# Antibody substitutions against a Sinorhizobium helix-turn-helix protein

An isoleucine near the end of a helix, flanked by a phenylalanine, a glutamate and arginines, marks the modelled antibody site on this helix-turn-helix domain-containing protein from Sinorhizobium.

Target sequence: MRRSQADKDVDATVGTNIRRFREISGISQKKLGDAIGVTFQQVQKYESGKDRISASKLVETARALGCDLNSLFAGIEIGDVTLAFPDHSTAALKLAANFDRIASSEQRAAIVLLVAALATPKNKPQLGIGPFRHWQFRDELSRSAA

Starting antibody Fv: VH: QVQLQESGPGLVKPSETLSLTCTVSGFSVSDYHSHWVRQAPGKGLEWLGVILKSGGQFYNTPFTSRLTISVDTSKNQFSLKLSSVTAADTAVYYCARQDETYFDHWGQGTLVTVSS VL: EIVLTQSPDFQSVTPKEKVTITCRASQSVNSKLHWYQQKPDQSPKLLIKHASTLHSGIPSRFSGSGSGTDFTLTINSLEAEDAATYYCQQFQHLPFTFGQGTKLEIK

The predicted pose of the binder on its target:
């Protein structure tokens, strides 16, 4: 399936974040590749956005780099403001109020992305304590060698 | 020899922007990640952020909306701007060079006081 | 955010004594923990890197140990010039954090 430009933009942003966290950590592409079970050429493709990275590899990457998974999605805008919907449940309004009190822009961005990924077309907002799940973006970036 | 030296105004009024420059010698800013760390009087060290040699940036959580770190490779300098300062931003500000995973060289520090 | 807790906060010691400073992390930092010395009115100076590796030019009386969450800085025969504040710093997770510091004074 061909990637849309929006998919490529997300994949490029994820790749850039992976590269930035790898660089600050002082880790070569080869060391990252060894840690997540891929070649350094594959790491290059992930970092450049040339290849999509699977959710499982993204989790392994966050673990290897010592960062929160949400940090790898920093700078991705998912679309918009829940406060524009007057018929929100009490739980949705509390979530929105608490969201604005989160100091980290990276964490805010990741929460927005996670909520969007979990939402269904017919859903009512649910704030559950369900088990942690591997989720996969269908957005992709190829990585180029650094 | 490797040296870093902070410069800038020592006094800043509340709500204004604190602006500092780190001038380095003995190495190029394009070869190392460049950090800012501060220390309030009588307190411990607080990491503020970094500009990577590749140009990317990370900022500590409380500062993401107010802090900008930039580099000028032609002058071999990197800079800090912290907007909307309050008395809580009074501190000695250090620039530091990252080698591998640690800070191997630090500037001498410059005291910035935020007062009306 | 990883909190580093040092112990003790302050210690007054006699020259030639052995001094031990601990640093406990709120979660594992593996071996990405470093120690800095800061003398009064001076900038920090790197002492120990990667928990146990002595930085170039640092006297051999300094040593470090530990991994994961529990780390120790040891000064085997304290000298007067070692009067300073000592900080541990973790590099495993952003934001990078420092311990609150341990101040050593020499009698």
């Amino acid at each position: 399936m061909r990637r849309s430009q929006a998919d490529k933009d997300v994949d490029a942003t994820v790749g850039t974040n992976i590269r930035r966290f790898r660089e600050i950590s002082g880790i070569s592409q080869k060391k990252l590749g060894d840690a997540i079970g891929v070649t350094f050429q594959q790491v290059q493709k992930y970092e450049s956005g040339k290849d999509r990275i699977s959710a499982s590899k993204l989790v392994e990457t966050a673990r290897a780099l010592g960062c929160d998974l949400n940090s790898l999605f920093a700078g991705i805008e998912i679309g918009d403001v829940t406060l524009a919907f007057p018929d929100h449940s009490t739980a949705a309004l509390k979530l929105a109020a608490n969201f604005d009190r989160i100091a980290s822009s990276e964490q805010r961005a990741a929460i927005v992305l996670l909520v969007a990924a979990l939402a269904t077309p017919k859903n009512k907002p649910q704030l559950g304590i369900g088990p942690f799940r591997h989720w996969q973006f269908r957005d992709e970036l190829s990585r180029s060698a650094a | 020899q490797v040296q870093l030296q902070e410069s800038g105004p020592g006094l800043v009024k509340p709500s204004e922007t604190l602006s500092l420059t780190c001038t380095v010698s003995g190495f190029s800013v394009s070869d190392y990640h460049s950090h800012w760390v501060r220390q309030a009087p009588g307190k411990g060290l607080e990491w503020l952020g970094v500009i990577l040699k590749s140009g990317g940036q990370f900022y500590n959580t409380p500062f993401t909306s107010r802090l900008t770190i930039s580099v000028d490779t032609s002058k071999n300098q990197f800079s800090l701007k912290l907007s909307s300062v309050t008395a809580a931003d009074t501190a000695v500000y250090y620039c530091a060079r990252q080698d591998e995973t640690y800070f191997d060289h630090w500037g001498q520090g410059t005291l910035v006081t935020v007062s009306s | 955010e990883i909190v580093l807790t040092q112990s003790p906060d302050f210690q007054s010691v006699t020259p030639k004594e052995k001094v031990t400073i601990t640093c406990r992390a709120s979660q594992s930092v593996n071996s990405k923990l470093h120690w800095y010395q800061q003398k009064p009115d001076q900038s920090p100076k790197l002492l120990i890197k990667h928990a146990s590796t002595l930085h170039s030019g640092i006297p051999s009386r300094f040593s470090g140990s530990g991994s994961g969450t529990d780390f120790t800085l040891t000064i085997n025969s304290l000298e007067a010039e070692d009067a300073a504040t000592y900080y541990c710093q973790q590099f495993q997770h952003l934001p990078f954090t420092f311990g609150q510091g341990t101040k050593l004074e020499i009698k």

All structures and effects here are a model's predictions, plausible but untested by experiment. Numbering runs sequentially along each chain. Antibody residues are labelled heavy or light, and each design is compared with the parent sequence, the best so far.

At the start, heavy His33, Val50, Leu52 and Phe58 join light Phe91 and Phe96 around target Ile24. Hydrogen bonds reach target Glu23 and the backbones of Ile24 and Gly66.

## 1. Light positions 91 and 93

What follows from changing light phenylalanine 91 to valine and histidine 93 to valine?

Prediction: The pair is harmless but brings no gain, so the parent sequence stays. Light Val91 loses target Ile24, which light Leu94 now touches in a shifted pose. Light Val93 rests against target Gly66 without histidine's hydrogen bond. The new packing may offset these losses.

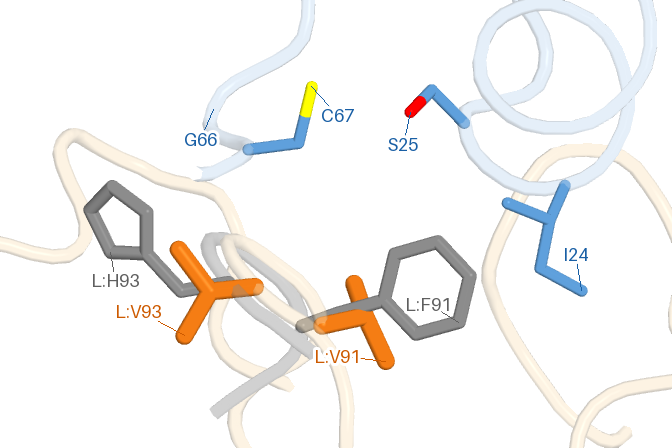
Light phenylalanine 91 and histidine 93 to valine, with old side chains gray, new ones orange, and target Ile24 and Gly66 blue. Only one of the repeated predictions is pictured each time, with dashes for its possible hydrogen bonds; some don't hold up in repeat predictions, and the text doesn't count them.

## 2. Light position 96

What does light tryptophan in place of phenylalanine 96 do?

Prediction: It is expected to improve binding and is carried forward. Both rings lie against target Ile24, but the larger one may cover it better. As the pose adjusts, light Leu94 gains packing against that isoleucine and heavy His33 loses it.

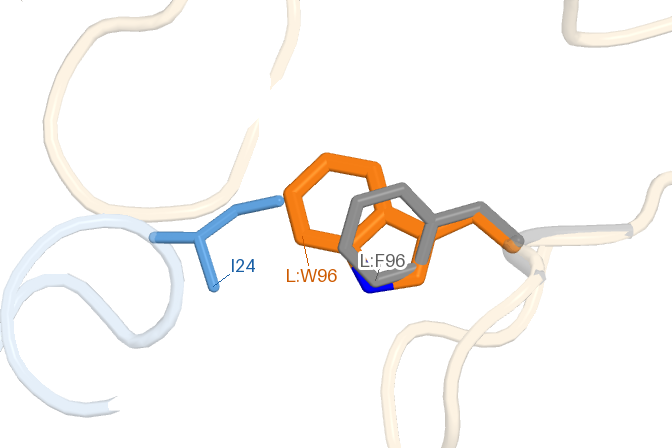
Light phenylalanine 96 to tryptophan, with target Ile24.

## 3. Light position 94

How does light leucine 94 to tyrosine fare?

Prediction: The substitution is very harmful and is dropped. In the parent sequence, this leucine nestles against target Phe21 and Ile24. The variant cannot be placed reliably, so crowding by the bigger, more polar ring is only a possible explanation.

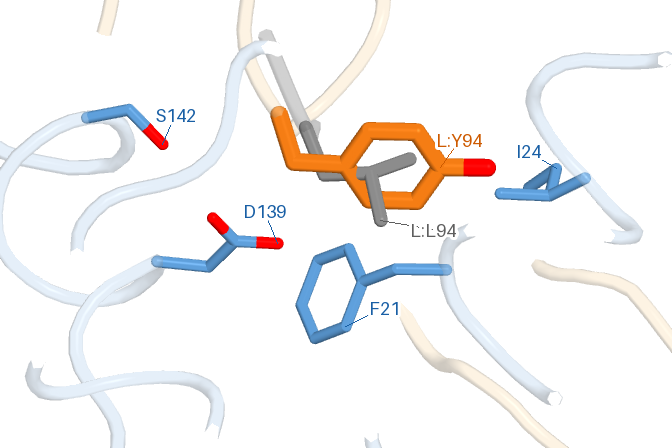
Light leucine 94 to tyrosine, overlaid on the parent pose with target Phe21 and Ile24.

## 4. Heavy positions 33 and 101

What about heavy histidine 33 to asparagine with threonine 101 to alanine?

Prediction: The effect is positive, and both enter the parent sequence. Heavy Asn33 keeps the hydrogen bond to the target Glu23 backbone while shedding histidine's packing there. Heavy residue 101 only grazes target Ser25 in either form. A compact amide may suit position 33, but neither substitution can be credited separately.

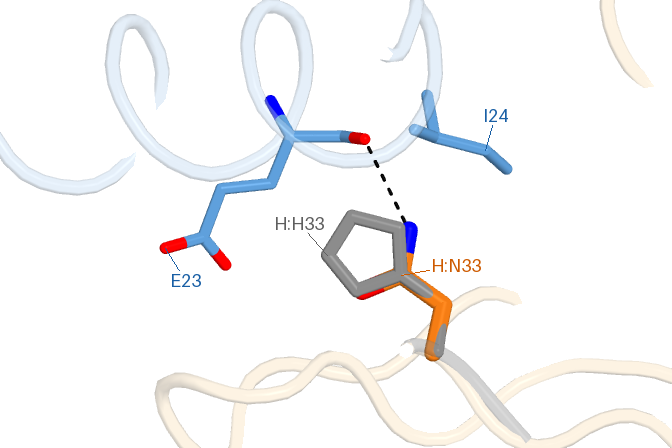
Heavy histidine 33 to asparagine, with target Glu23 and Ile24.

## 5. Heavy position 56

What comes of heavy glycine 56 to glutamate?

Prediction: It is expected to impair binding severely and is not kept. Glycine scarcely reaches target Arg20. Glutamate forms a salt bridge with target Arg19 but also approaches the negative Glu23. Heavy Ser54 loses its hydrogen bond to that residue, and heavy Leu52 leaves target Arg20. Repulsion and lost contacts probably outweigh the salt bridge.

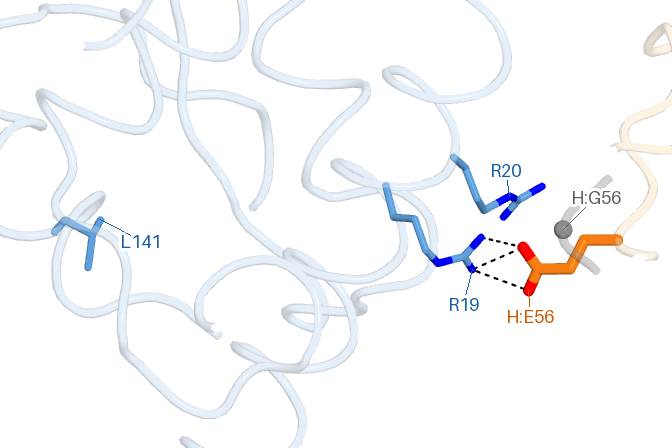
Heavy glycine 56 to glutamate, with target Arg19 and Arg20.

## 6. Heavy position 57

How does the design respond to heavy glutamine 57 to threonine?

Prediction: The effect is neutral, and the parent sequence stands. Both residues hydrogen-bond to target Arg20 through their own backbone, which may explain why the exchange matters little.

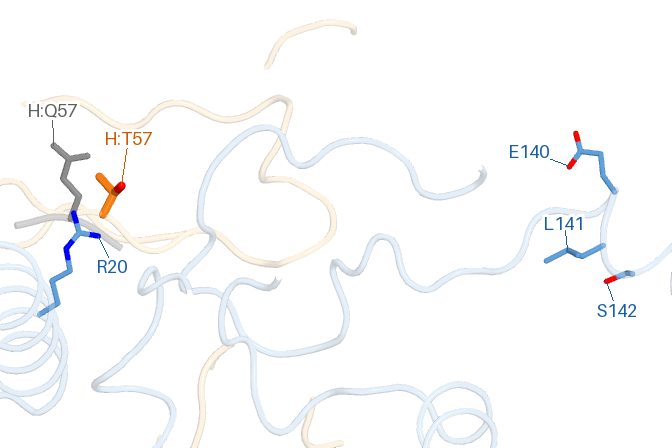
Heavy glutamine 57 to threonine, with target Arg20 and Leu141.

## 7. Heavy positions 53 and 98

What happens with heavy lysine 53 to isoleucine and glutamine 98 to asparagine?

Prediction: The effect is strongly negative, and neither is retained. In the parent sequence, heavy Lys53 leans on target Glu23, and heavy Gln98 hydrogen-bonds to the target Ile24 backbone. The shorter asparagine might not reach, but with paired substitutions and no dependable pose, the cause stays open.

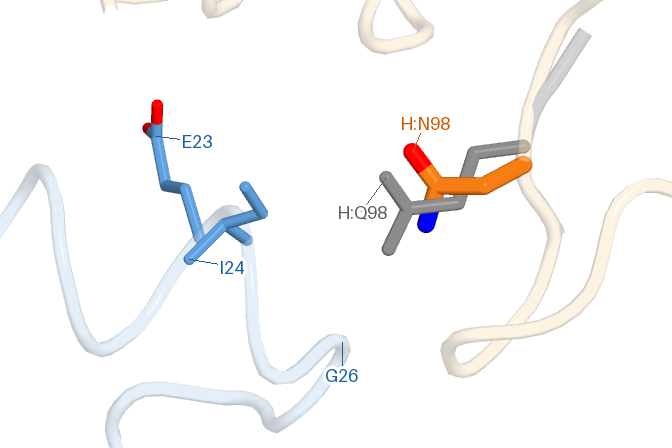
Heavy glutamine 98 to asparagine, overlaid on the parent pose with target Glu23, Ile24 and Gly26.

## 8. Heavy positions 33 and 54

How do heavy asparagine 33 to aspartate and serine 54 to threonine fare together?

Prediction: They are very harmful and are set aside. Heavy Asn33 and Ser54 both hydrogen-bond to target Glu23, and the serine also touches target Arg19. The variant's placement is uncertain. Aspartate could repel Glu23 and cannot donate asparagine's hydrogen bond, while threonine's methyl group might crowd the contact.

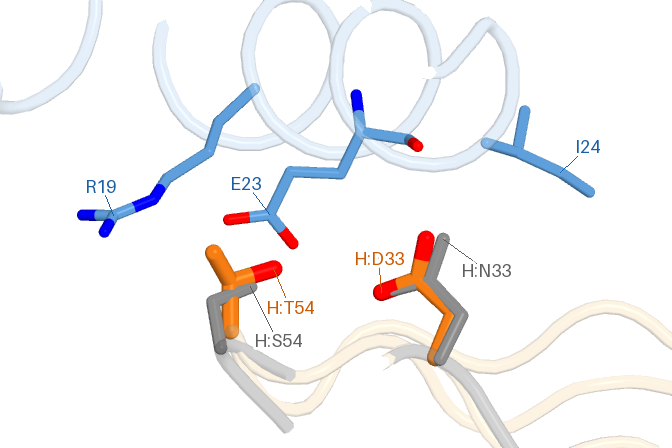
Heavy asparagine 33 to aspartate and serine 54 to threonine, overlaid on the parent pose with target Arg19, Glu23 and Ile24.

## 9. Heavy positions 51 and 98

What is the effect of heavy isoleucine 51 to tyrosine plus glutamine 98 to histidine?

Prediction: Modelled binding is greatly impaired, so the parent sequence stays. Heavy His98 touches target Ile24 but lacks glutamine's hydrogen bond to its backbone. That loss may matter, although tyrosine could also disturb the loop at heavy position 51, which has no lasting target contact in either form.

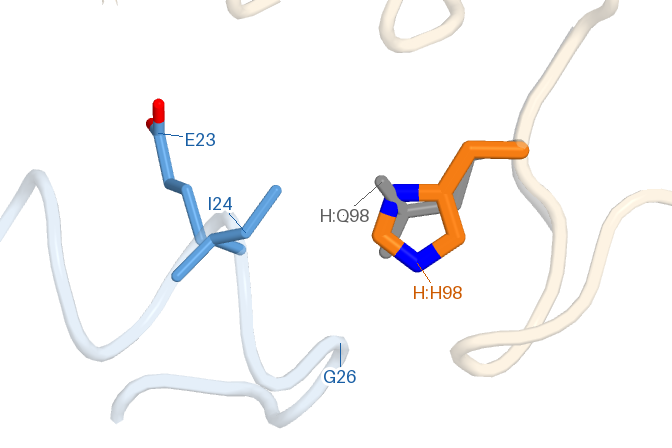
Heavy glutamine 98 to histidine, with target Glu23, Ile24 and Gly26.

## 10. Heavy position 100

What does heavy glutamate 100 to serine do?

Prediction: It is harmless, without a benefit to carry forward. Either side chain merely brushes target Ser25 and Gly26, suggesting that the charge contributes little here.

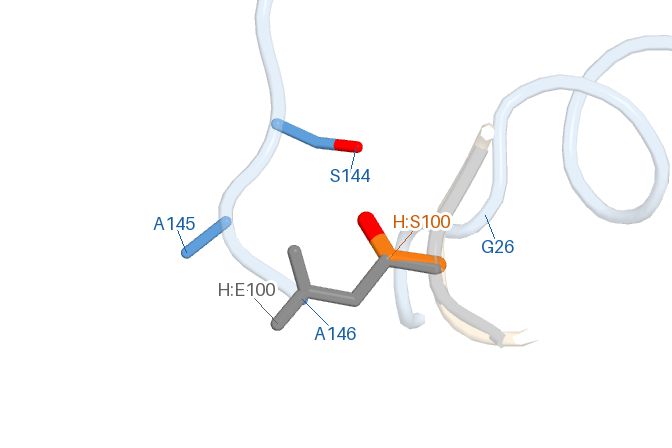
Heavy glutamate 100 to serine, with target Gly26 and Ser144 to Ala146.

## 11. Heavy positions 57 and 58

What follows from heavy glutamine 57 to methionine and phenylalanine 58 to methionine?

Prediction: The effect is negative, and both are dropped. Heavy Met57 trades a backbone hydrogen bond to target Arg20 for packing against Arg138. Heavy Met58 keeps target Phe21 and Ile24 but exchanges Arg20 for Phe137. New contacts near the target's C-terminus apparently do not make up for releasing Arg20.

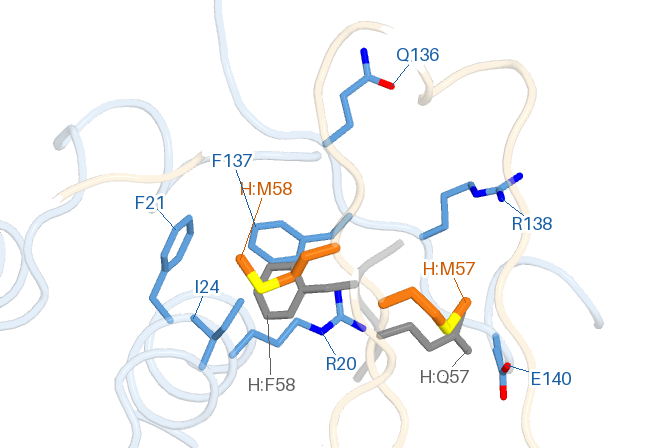
Heavy glutamine 57 and phenylalanine 58 to methionine, with target Arg20, Phe21, Ile24, Phe137 and Arg138.

## 12. Light position 94

How does light leucine 94 to isoleucine fare?

Prediction: It is helpful and joins the parent sequence. Leucine touches target Phe21 and Ile24, whereas isoleucine, in a shifted pose, keeps only Ile24. Branching nearer the backbone may fit better, but the contacts alone do not explain the gain.

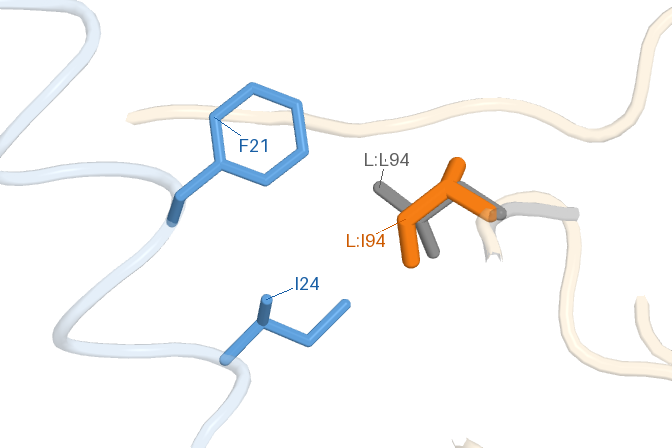
Light leucine 94 to isoleucine, with target Phe21 and Ile24.

## 13. Heavy position 58

What comes of heavy phenylalanine 58 to leucine?

Prediction: The substitution is very harmful and is rejected. Leucine still meets target Arg20, Phe21 and Ile24, and heavy His35, Trp47 and Val50 close in on Ile24. However, heavy Ser54 and Gln57 lose their backbone hydrogen bonds, and heavy Lys53 leaves target Glu23. The flat ring may hold this loop where those contacts can form.

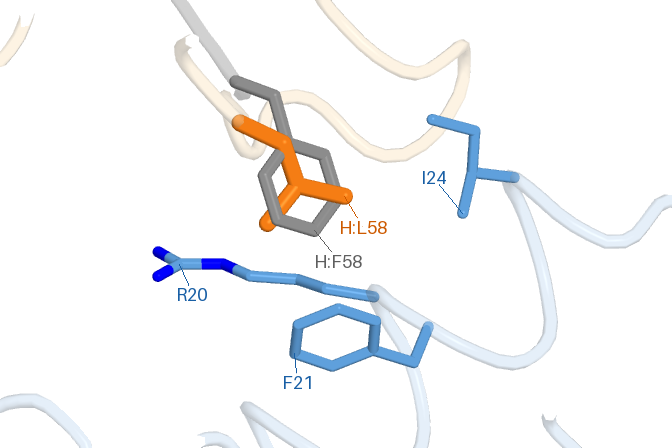
Heavy phenylalanine 58 to leucine, with target Arg20, Phe21 and Ile24.

## 14. Light position 32

What happens on changing light lysine 32 to leucine?

Prediction: The effect is strongly negative, so lysine stays. It only skims target Leu65 and Gly66, and leucine makes no consistent contact. The pose moves, costing heavy Lys53 its packing and heavy Ser54 its backbone hydrogen bond, both at target Glu23. The harm may therefore be indirect.

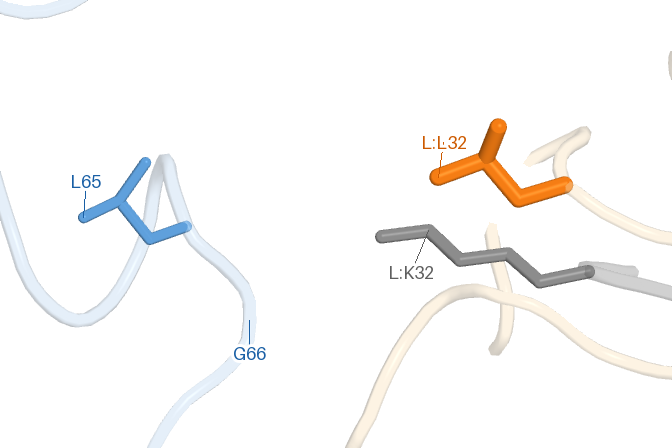
Light lysine 32 to leucine, with target Leu65 and Gly66.

## 15. Heavy positions 53 and 59

What about heavy lysine 53 to threonine with tyrosine 59 to phenylalanine?

Prediction: The pair is expected to impair binding and is not kept. Threonine hardly reaches target Glu23, where the long, positive lysine rests. This could explain the decline, though heavy position 59, without stable target contact in either form, may also contribute.

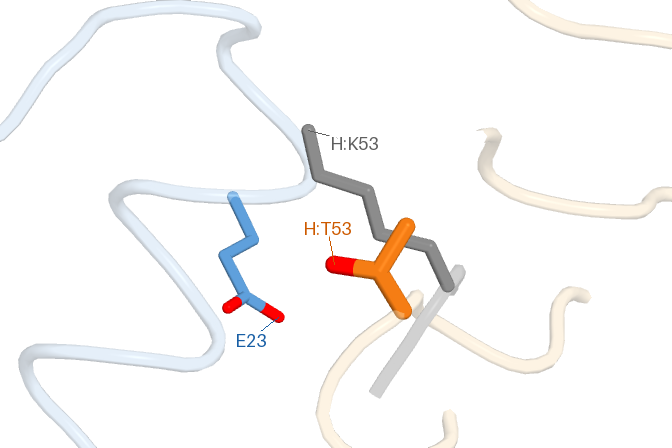
Heavy lysine 53 to threonine, with target Glu23.

## 16. Heavy position 58

How does the design respond to heavy phenylalanine 58 to tyrosine?

Prediction: The substitution is highly harmful, and phenylalanine remains. Tyrosine holds target Arg20 and Ile24 but loses Phe21, while heavy Ser54 loses its backbone hydrogen bond to target Glu23. The added hydroxyl may fit this largely nonpolar patch poorly and displace the loop.

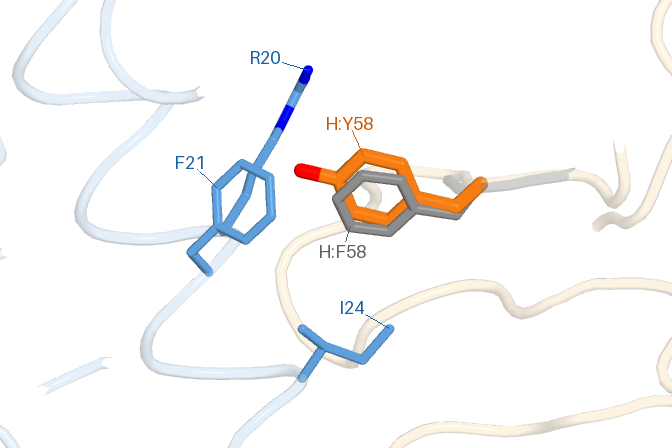
Heavy phenylalanine 58 to tyrosine, with target Arg20, Phe21 and Ile24.

## 17. Light position 92

What does light glutamine 92 to tyrosine do?

Prediction: The effect is negative, leaving the parent sequence unchanged. Glutamine hydrogen-bonds to the target Gly66 backbone, whereas tyrosine only grazes Leu65 and Gly66. Light His93 takes over that bond, apparently without fully compensating, and heavy Lys53 slips off target Glu23.

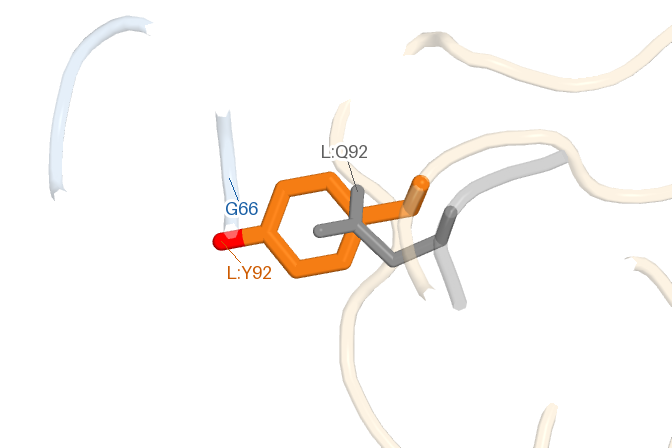
Light glutamine 92 to tyrosine, with target Gly66.

## What the predictions favor

Design 12 is the best overall: VH: QVQLQESGPGLVKPSETLSLTCTVSGFSVSDYNSHWVRQAPGKGLEWLGVILKSGGQFYNTPFTSRLTISVDTSKNQFSLKLSSVTAADTAVYYCARQDEAYFDHWGQGTLVTVSS VL: EIVLTQSPDFQSVTPKEKVTITCRASQSVNSKLHWYQQKPDQSPKLLIKHASTLHSGIPSRFSGSGSGTDFTLTINSLEAEDAATYYCQQFQHIPWTFGQGTKLEIK

It carries heavy Asn33 and Ala101 with light Ile94 and Trp96. Its predicted binding is far better than at the start, with moderate confidence in the modelled interface.

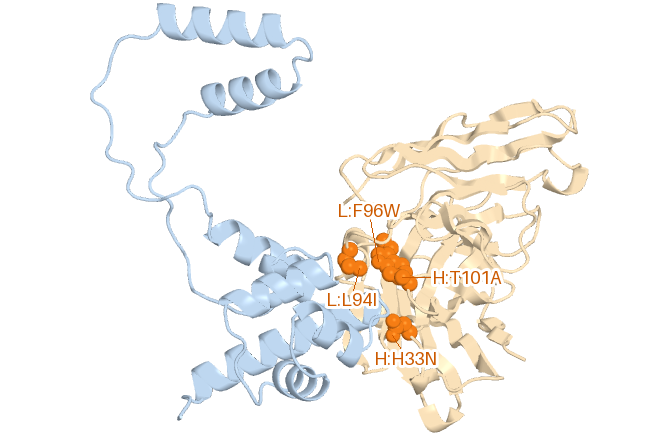
The final complex, with the target pale blue, the antibody pale orange and side chains that differ from the start as orange spheres.

The predictions favor a nonpolar enclosure for target Ile24: tryptophan at light 96, isoleucine at light 94 and phenylalanine at heavy 58, beside the unvaried heavy Leu52. Shape appears to matter, since tyrosine at light 94 and leucine or tyrosine at heavy 58 are all strongly disfavored.

Around this core, they favor neutral amides that reach the target backbone: heavy Asn33 to Glu23, heavy Gln98 to Ile24 and light Gln92 to Gly66. Heavy Lys53 and Ser54 engage target Glu23, and the backbone of heavy residue 57 holds target Arg20. The preferences at heavy 33, 53, 54 and 98 rest on paired substitutions and are less certain.

Heavy 57 tolerates threonine and heavy 100 tolerates serine, but light Lys32 is best kept despite its faint contact. The predictions argue against adding negative charge near target Glu23, and against gaining packing at the expense of the surrounding hydrogen bonds.